Engineer: A glutamate sits on a helix near its end, beside a short loop and a strand. It marks the site on our target, an ACT domain-containing protein from a Candidatus Bathyarchaeota archaeon.

The target sequence is: MCGEYMLSIDGIGSIDTVIKSLLVIRRSRLKFRSVEATTNGYGVKIKIRINGLDDEASWIARKIESIASIASVQLLKGDC

The starting binder, a nanobody numbered sequentially along its chain, is: QVQLQESGGGLVQAGGSLRLSCAASGTSISYGGSGWYRQAPGKEREFVATIKSNGNLFYADSVKGRFTISRDNAKNTVYLQMNSLKPEDTAVYYCAVSDSGQPYLTYWGQGTQVTVSS

In silico complex, binder last:
């Protein structure tokens, strides 16, 4: 589907990092679809599915990557 | 067209060292995040080490103190120095780089096998 993206996020800070990531998305123009988050001790892995424009998705991925507790962000584009 | 070529994997005895290299072409590693991930059979891919776009380094707890990530911007290459290797480090190691231009995309290498024997 065109305009679909998934953010694959690795970081630390458990639930707090999930909340920070979602707040970045909430303030965007992207359409939220789903979130999956798994914690292991202090570590966290988050997958967020969104729809929107390439530029906005890219900007949001960059903003999330700038969060201090985030180790990496991968922006994966759906098939089009 | 972005291409990533991993090298430096192989078979090594426990306690040994390896240095992995990931040479990038078609994008510059200077402006984005770069990192190494690994996947053992039957497990999900896990992050190992990253250099964030702001230059900050992150390491997985399991490799902290033993592995060192670095990059050489002139060679457009990211490295992973792996010391004091353990059998638990056995996995396929993948390089990942993010192009910080528009669009922001993450590119993956094909992987290089690291096998640590006891």
């Amino acid at each position: 589907m065109c305009g679909e993206y998934m953010l694959s996020i690795d970081g630390i800070g458990s639930i707090d990092t999930v909340i920070k990531s979602l707040l970045v998305i909430r303030r965007s123009r992207l359409k939220f679809r789903s979130v999956e988050a798994t914690t292991n001790g202090y570590g966290v892995k988050i997958k967020i599915r969104i729809n929107g424009l390439d530029d906005e998705a890219s900007w949001i991925a960059r903003k999330i990557e700038s969060i201090a507790s985030i180790a990496s962000v991968q922006l994966l584009k759906g098939d089009c | 067209q972005v291409q990533l070529q991993e090298s430096g994997g192989g078979l090594v005895q426990a306690g040994g060292s390896l240095r992995l290299s990931c040479a990038a072409s078609g994008t510059s590693i200077s402006y984005g995040g770069s990192g190494w991930y690994r996947q053992a059979p039957g497990k999900e891919r896990e992050f190992v080490a990253t250099i964030k776009s702001n230059g900050n380094l992150f390491y997985a707890d399991s490799v902290k103190g033993r592995f060192t990530i670095s990059r050489d911007n002139a060679k457009n290459t990211v490295y992973l120095q792996m010391n004091s290797l353990k059998p638990e480090d056995t996995a396929v190691y993948y390089c990942a780089v993010s192009d910080s231009g528009q669009p922001y995309l993450t590119y993956w290498g094909q992987g290089t096998q690291v096998t640590v024997s006891s």

Analyst: That glutamate is the target's Glu65. The binder's CDR2 meets it and the following loop, CDR3 lies against the helix, and the framework covers the strands. Every structure and change in binding here is a prediction, with no measurement behind it.

Engineer: With that as the parent sequence, the first step is K52E/F58W/Y104F. Lys52 hydrogen-bonds to the target backbone at Glu65, Ile67 and Ile70. Phe58 rests on target Ile70 and Ala71, and Tyr104 on target Ser58 and Ala61. What happens?

Analyst: The variant is predicted to bind far worse, and has no reliable pose. Glutamate cannot donate hydrogen bonds to backbone carbonyls as lysine does, which is a plausible cause, though three mutations come together.

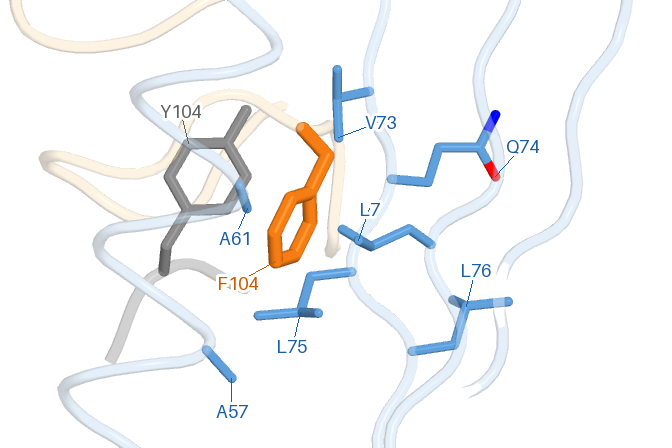
Y104F near target Ala61, Val73 and Leu75, with the old side chain gray, the new one orange and target residues blue. In every panel, a dashed line is a polar contact in that particular model; the text goes by what most predictions agree on, which may be fewer bonds.

Engineer: What about F58E alone, replacing the ring that lies on target Ile70 and Ala71?

Analyst: It is expected to be a much weaker binder. Its placement is uncertain, but a carboxylate probably makes a poor cover for that nonpolar patch.

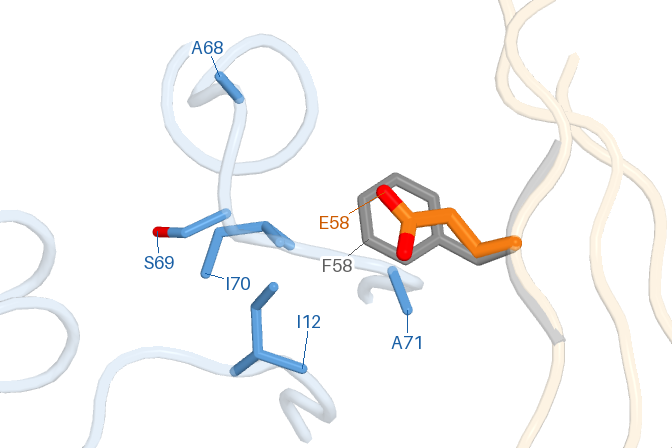
F58E beside target Ile12, Ile70 and Ala71.

Engineer: K52N/Y104S changes the lysine at the end of the target helix and the tyrosine against target Ser58 and Ala61. How does it fare?

Analyst: It is predicted to bind much worse, with no trustworthy pose. Asparagine may be too short to reach the lysine's partners, and serine offers little packing surface. Either could matter.

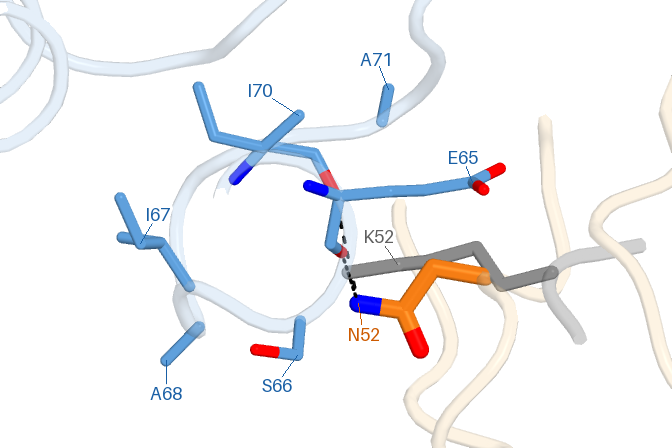
K52N near target Glu65, Ile67 and Ile70.

Engineer: And F58K/G101S/Q102P? Phe58 covers target Ile70 and Ala71, while Gly101 only grazes target Arg62, and Gln102 target Asp55 and Ser58.

Analyst: Predicted binding is about the same, so the parent sequence stays. Lys58 lies against target Ala71 and hydrogen-bonds to the backbone of Ala68. Neither new CDR3 residue holds a contact, but binder Pro103 takes over Tyr104's backbone bond to target Ser58. Lysine's long carbon chain may partly stand in for the ring, or the loop changes may offset a loss.

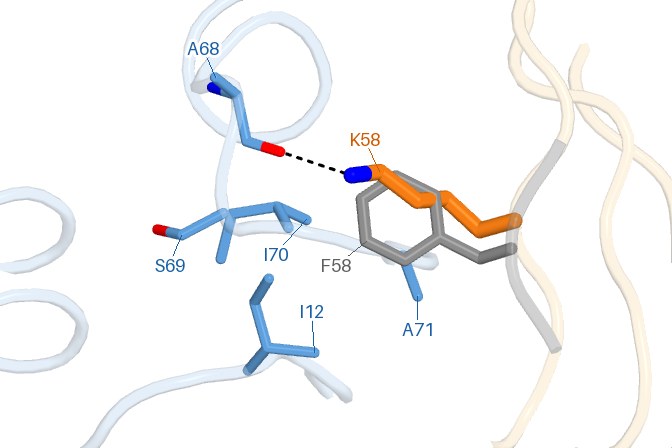
F58K beside target Ala68, Ile70 and Ala71.

Engineer: Y104D/L105P replaces the tyrosine on target Ser58 and Ala61 and a leucine that just brushes target Leu75. What follows?

Analyst: A far weaker binder is expected, and no pose is dependable. Aspartate would bring charge to a largely nonpolar surface, and proline could distort the loop.

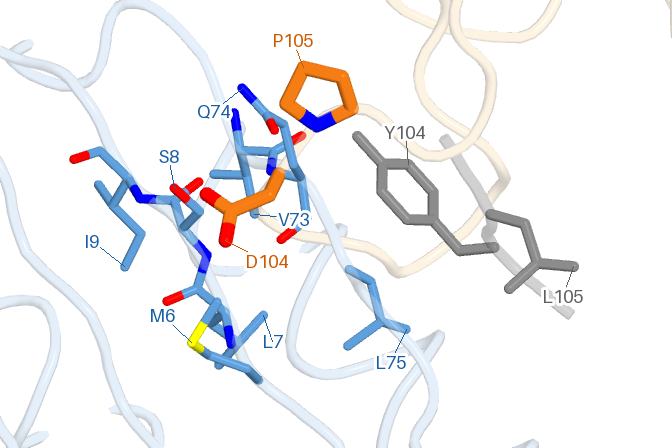
Y104D/L105P near target Val73, Gln74 and Leu75.

Engineer: In P103R/L105P, both old residues make only glancing contact, with target Ser58 and Leu75 respectively. What is the result?

Analyst: This variant is predicted to bind far worse and cannot be placed with confidence. Such faint contacts don't explain that. Removing one proline and adding another may reshape CDR3.

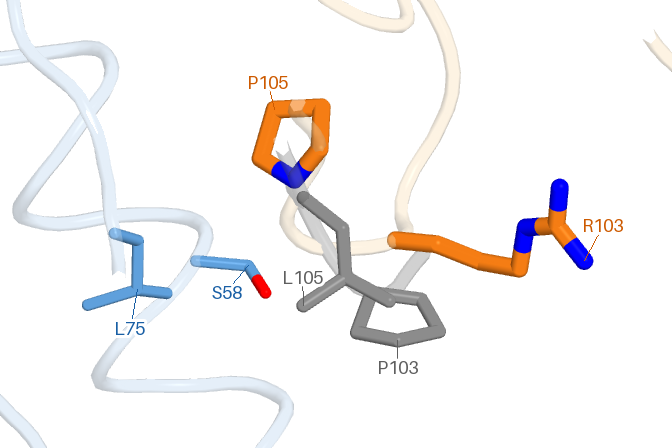
P103R/L105P with target Ser58 and Leu75.

Engineer: How about F58T/G101L/Y104F? It alters the ring on target Ile70 and Ala71, the glycine near target Arg62, and the ring on target Ser58 and Ala61.

Analyst: It is predicted to bind worse, with no clear pose. Threonine may cover too little of the patch, or leucine may crowd the loop. The effect of Y104F can't be separated from theirs.

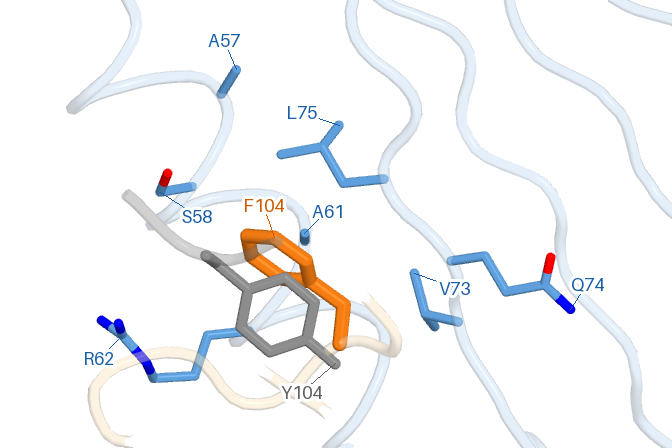
Y104F near target Ser58, Ala61 and Arg62.

Engineer: F58Y/S98L/P103R adds a hydroxyl to the ring on target Ile70 and Ala71, and replaces residues that skim target Val73 and Ser58. Where does that lead?

Analyst: To what is expected to be a weaker binder. Without a reliable pose, the contacts give no explanation. P103R appears in a second setback, but again in company.

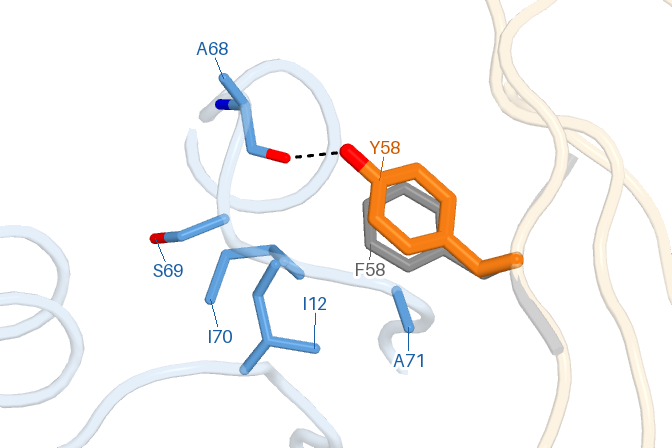
F58Y beside target Ile12, Ile70 and Ala71.

Engineer: K52T/P103T swaps the lysine bonded to the target backbone and the proline at the edge of target Ser58. What is predicted?

Analyst: It is predicted to bind much worse, and its position is unresolved. Threonine probably cannot span the carbonyls that lysine reaches.

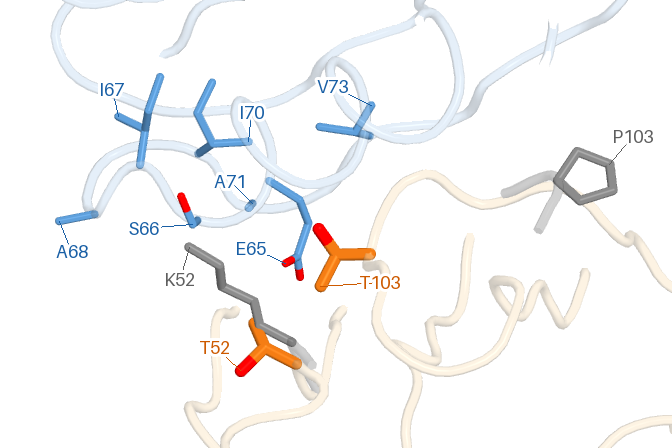
K52T/P103T, with target Glu65, Ile67 and Ile70.

Engineer: K52L/S53H/F58I stays within CDR2. Along with that lysine and the ring on target Ile70 and Ala71, it changes Ser53, which hydrogen-bonds to target Glu65 through both backbone and side chain. How does it do?

Analyst: It is expected to be a far weaker binder, lacking a credible pose. Leucine's side chain cannot hydrogen-bond, which may be enough, although the other mutations could contribute.

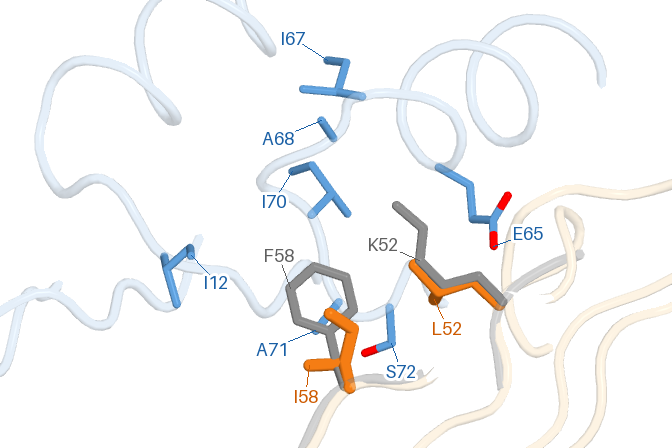
K52L/F58I near target Ile12, Glu65 and Ile70.

Engineer: What does K52A do alone, trimming the side chain that reaches target Glu65, Ile67 and Ile70?

Analyst: That single mutation is predicted to bind far worse, with no settled pose, so the lysine itself matters. Carbonyls at a helix's C-terminal end lack their usual partners and carry partial negative charge. The lysine's ammonium group likely caps them.

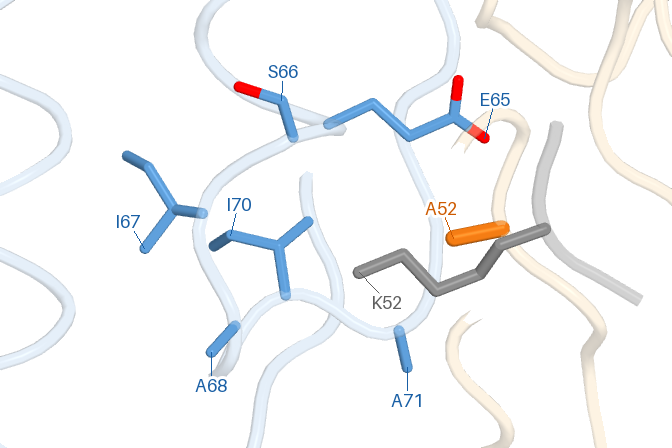
K52A facing target Glu65, Ile67 and Ile70.

Engineer: What does S100Y do? The serine's backbone hydrogen-bonds to target Arg62.

Analyst: It is predicted to bind better and becomes the parent sequence. Tyr100 itself holds no lasting contact. Elsewhere, binder Tyr37 trades its bond to target Gln74 for one to Asp10, Thr50 settles on target Ala71, and Pro103 on target Arg62. Binder Tyr104 loses its backbone bond to target Ser58, and Thr106 leaves target Gln74. The benefit may be indirect, as these contacts don't clearly explain it.

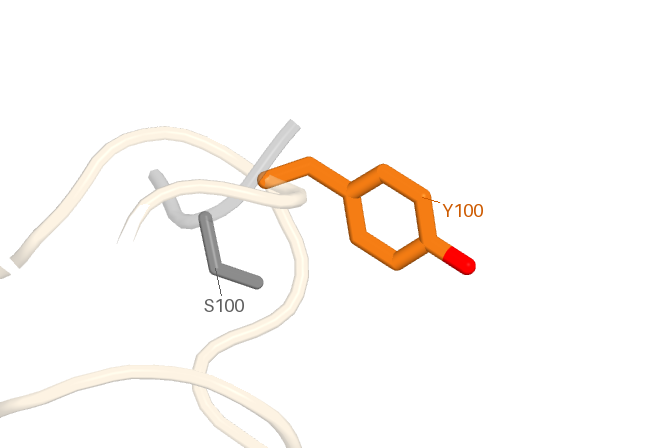
S100Y, with no target residue close enough to be drawn.

Engineer: On that parent comes T50F/Q102P/Y104F. Thr50 touches target Ala71 and bonds to its backbone. Gln102 and Tyr104 now both hydrogen-bond to target Ser58, and the tyrosine lies among target Ser58, Ala61, Arg62, Val73 and Leu75. What happens?

Analyst: This is expected to be a far stronger binder, and all three mutations carry forward. Phe50 covers target Ala71 and Ser72. Phe104 keeps the tyrosine's packing partners, adds target Glu65 and bonds through its backbone to target Ser58. Binder Tyr100 now rests on target Arg62 and Glu65 and hydrogen-bonds to the glutamate, while binder Ser53 lets go of it. Better nonpolar packing by the two rings is a likely reason, but no mutation can take sole credit.

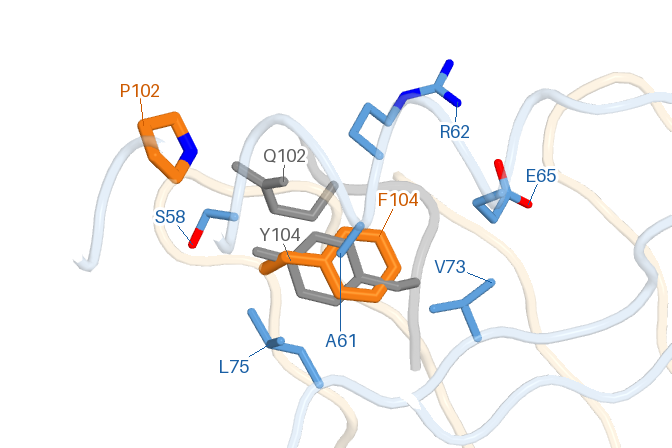
Y104F/Q102P with target Ser58, Ala61, Val73 and Leu75.

Engineer: The next step is S98T/Y100R. Ser98 scarcely reaches target Val73, and Tyr100 has those contacts with target Arg62 and Glu65. How does it compare?

Analyst: It is predicted to bind better, giving a new parent sequence. Arg100 forms a salt bridge with target Glu65 and hydrogen-bonds to target Ser66 and the backbone of Arg62. These probably outweigh having Arg62's positive charge nearby. Thr98 stays as marginal as the serine, so the contacts point to the arginine, though it isn't tested alone.

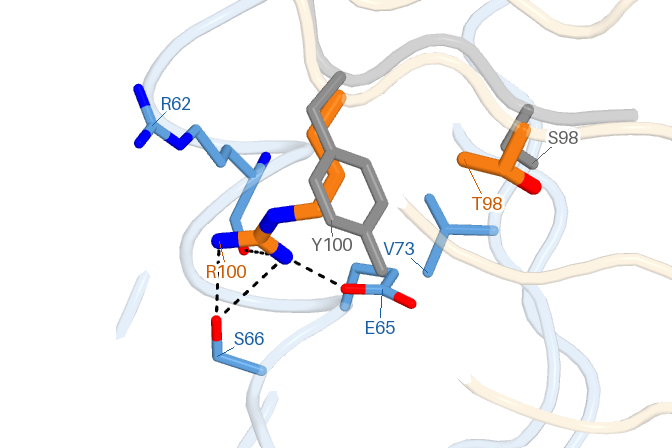
Y100R/S98T with target Arg62, Glu65, Ser66 and Val73.

Engineer: F50T/R100S/F104Y restores three starting residues, in place of the ring on target Ala71 and Ser72, the arginine paired with target Glu65, and the ring between the target's helix and strand. What comes of it?

Analyst: A much weaker binder is expected. The pose shifts, Thr50 regains its bond to target Ala71, Ser100 has no stable partner, and Tyr104 lies only against target Ser58. Binder Ser53 returns to target Glu65, but Tyr37 loses contacts with target Asp10 and Ser72. The recovered hydrogen bonds apparently cannot replace the packing and the salt bridge.

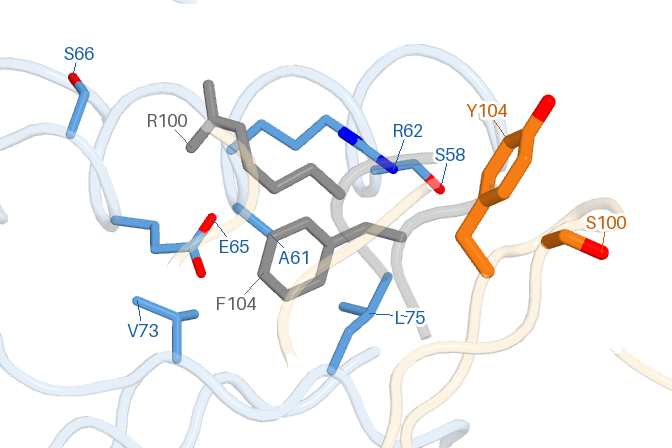
F104Y/R100S near target Ser58, Arg62 and Glu65.

Engineer: And F50L/T98N? Phe50 covers target Ala71 and Ser72, and Thr98 brushes target Val73.

Analyst: The pair is predicted to bind far worse. Leu50 meets the same two residues and Asn98 makes only faint contact, but binder Tyr37 no longer presses against target Asp10 and Ser72, nor Lys52 against target Ala71. The flat ring may help seat its neighbors, although the asparagine could share the blame.

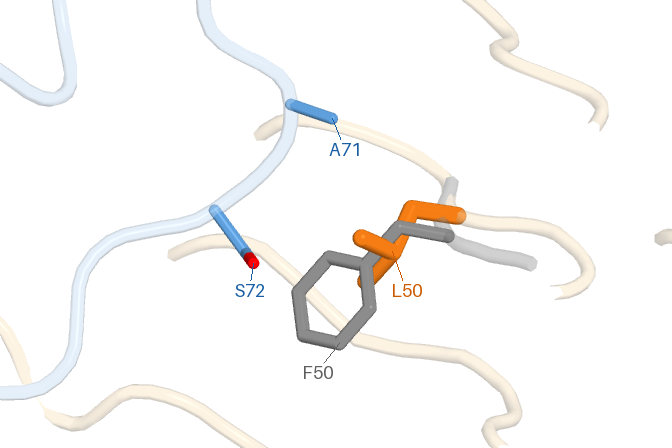
F50L beside target Ala71 and Ser72.

Engineer: F50V/K52S/G101D changes that same ring, the lysine bonded to the target backbone at Glu65 and Ile70, and the glycine grazing target Arg62. What is the outcome?

Analyst: It is expected to be a far weaker binder, with no dependable pose. Losing the lysine could account for that, given K52A, and the small valine may add to the cost.

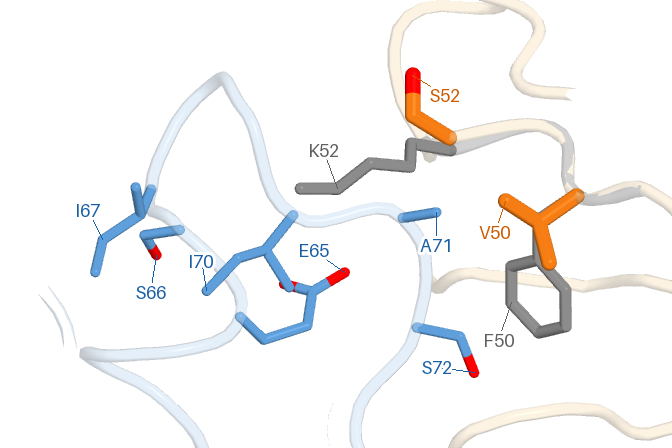
K52S/F50V near target Glu65, Ile70, Ala71 and Ser72.

Engineer: What about G33Y/F50P? Gly33 in CDR1 hardly meets target Glu65, and Phe50 lies on target Ala71 and Ser72.

Analyst: It is predicted to bind much worse. Tyr33 leans on target Glu65 and bonds to the backbone of Val73, but Pro50 reaches only target Ala71. Despite some new hydrogen bonds elsewhere, binder Tyr37 loses target Asp10, and binder Glu44 loses its salt bridge to target Lys47. Proline probably disturbs the binder's strand as well as removing the ring.

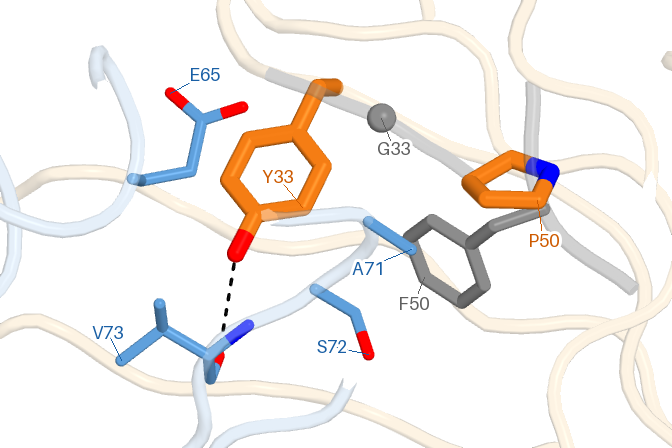
F50P/G33Y with target Glu65, Ala71, Ser72 and Val73.

Engineer: Which design comes out best overall?

Analyst: The one carrying T50F/S98T/S100R/Q102P/Y104F, which is predicted to bind far better than the start and has a confidently modelled interface.

Its sequence is: QVQLQESGGGLVQAGGSLRLSCAASGTSISYGGSGWYRQAPGKEREFVAFIKSNGNLFYADSVKGRFTISRDNAKNTVYLQMNSLKPEDTAVYYCAVTDRGPPFLTYWGQGTQVTVSS

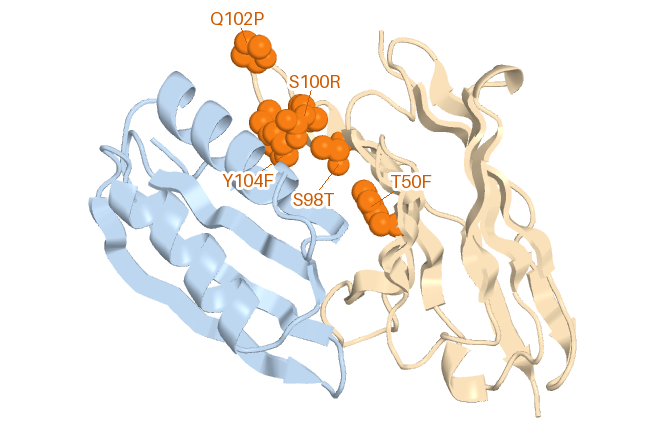
The whole final complex, with the target pale blue, the binder pale orange and side chains that differ from the start as orange spheres.

Engineer: So what does this target want from a binder?

Analyst: The predictions favor two long, positive side chains around the helix end: Lys52 for the target's backbone carbonyls, and Arg100 for the side chains of target Glu65 and Ser66. They also favor three nonpolar rings, with Phe50 on target Ala71 and Ser72, Phe58 on target Ile12, Ile70 and Ala71, and Phe104 between target Ala61, Val73 and Leu75. In the framework, Tyr37 bonds to target Asp10 and Ser72, Glu44 pairs with target Lys47, and Phe47 and Trp108 lie on the target's strands.

The clearest things to avoid are losing Lys52 and putting an acid at binder position 58, where lysine is tolerated in one combination. Smaller residues at binder position 50, small polar ones at 104 and proline at 105 are also disfavored, though that evidence comes only from combined mutations.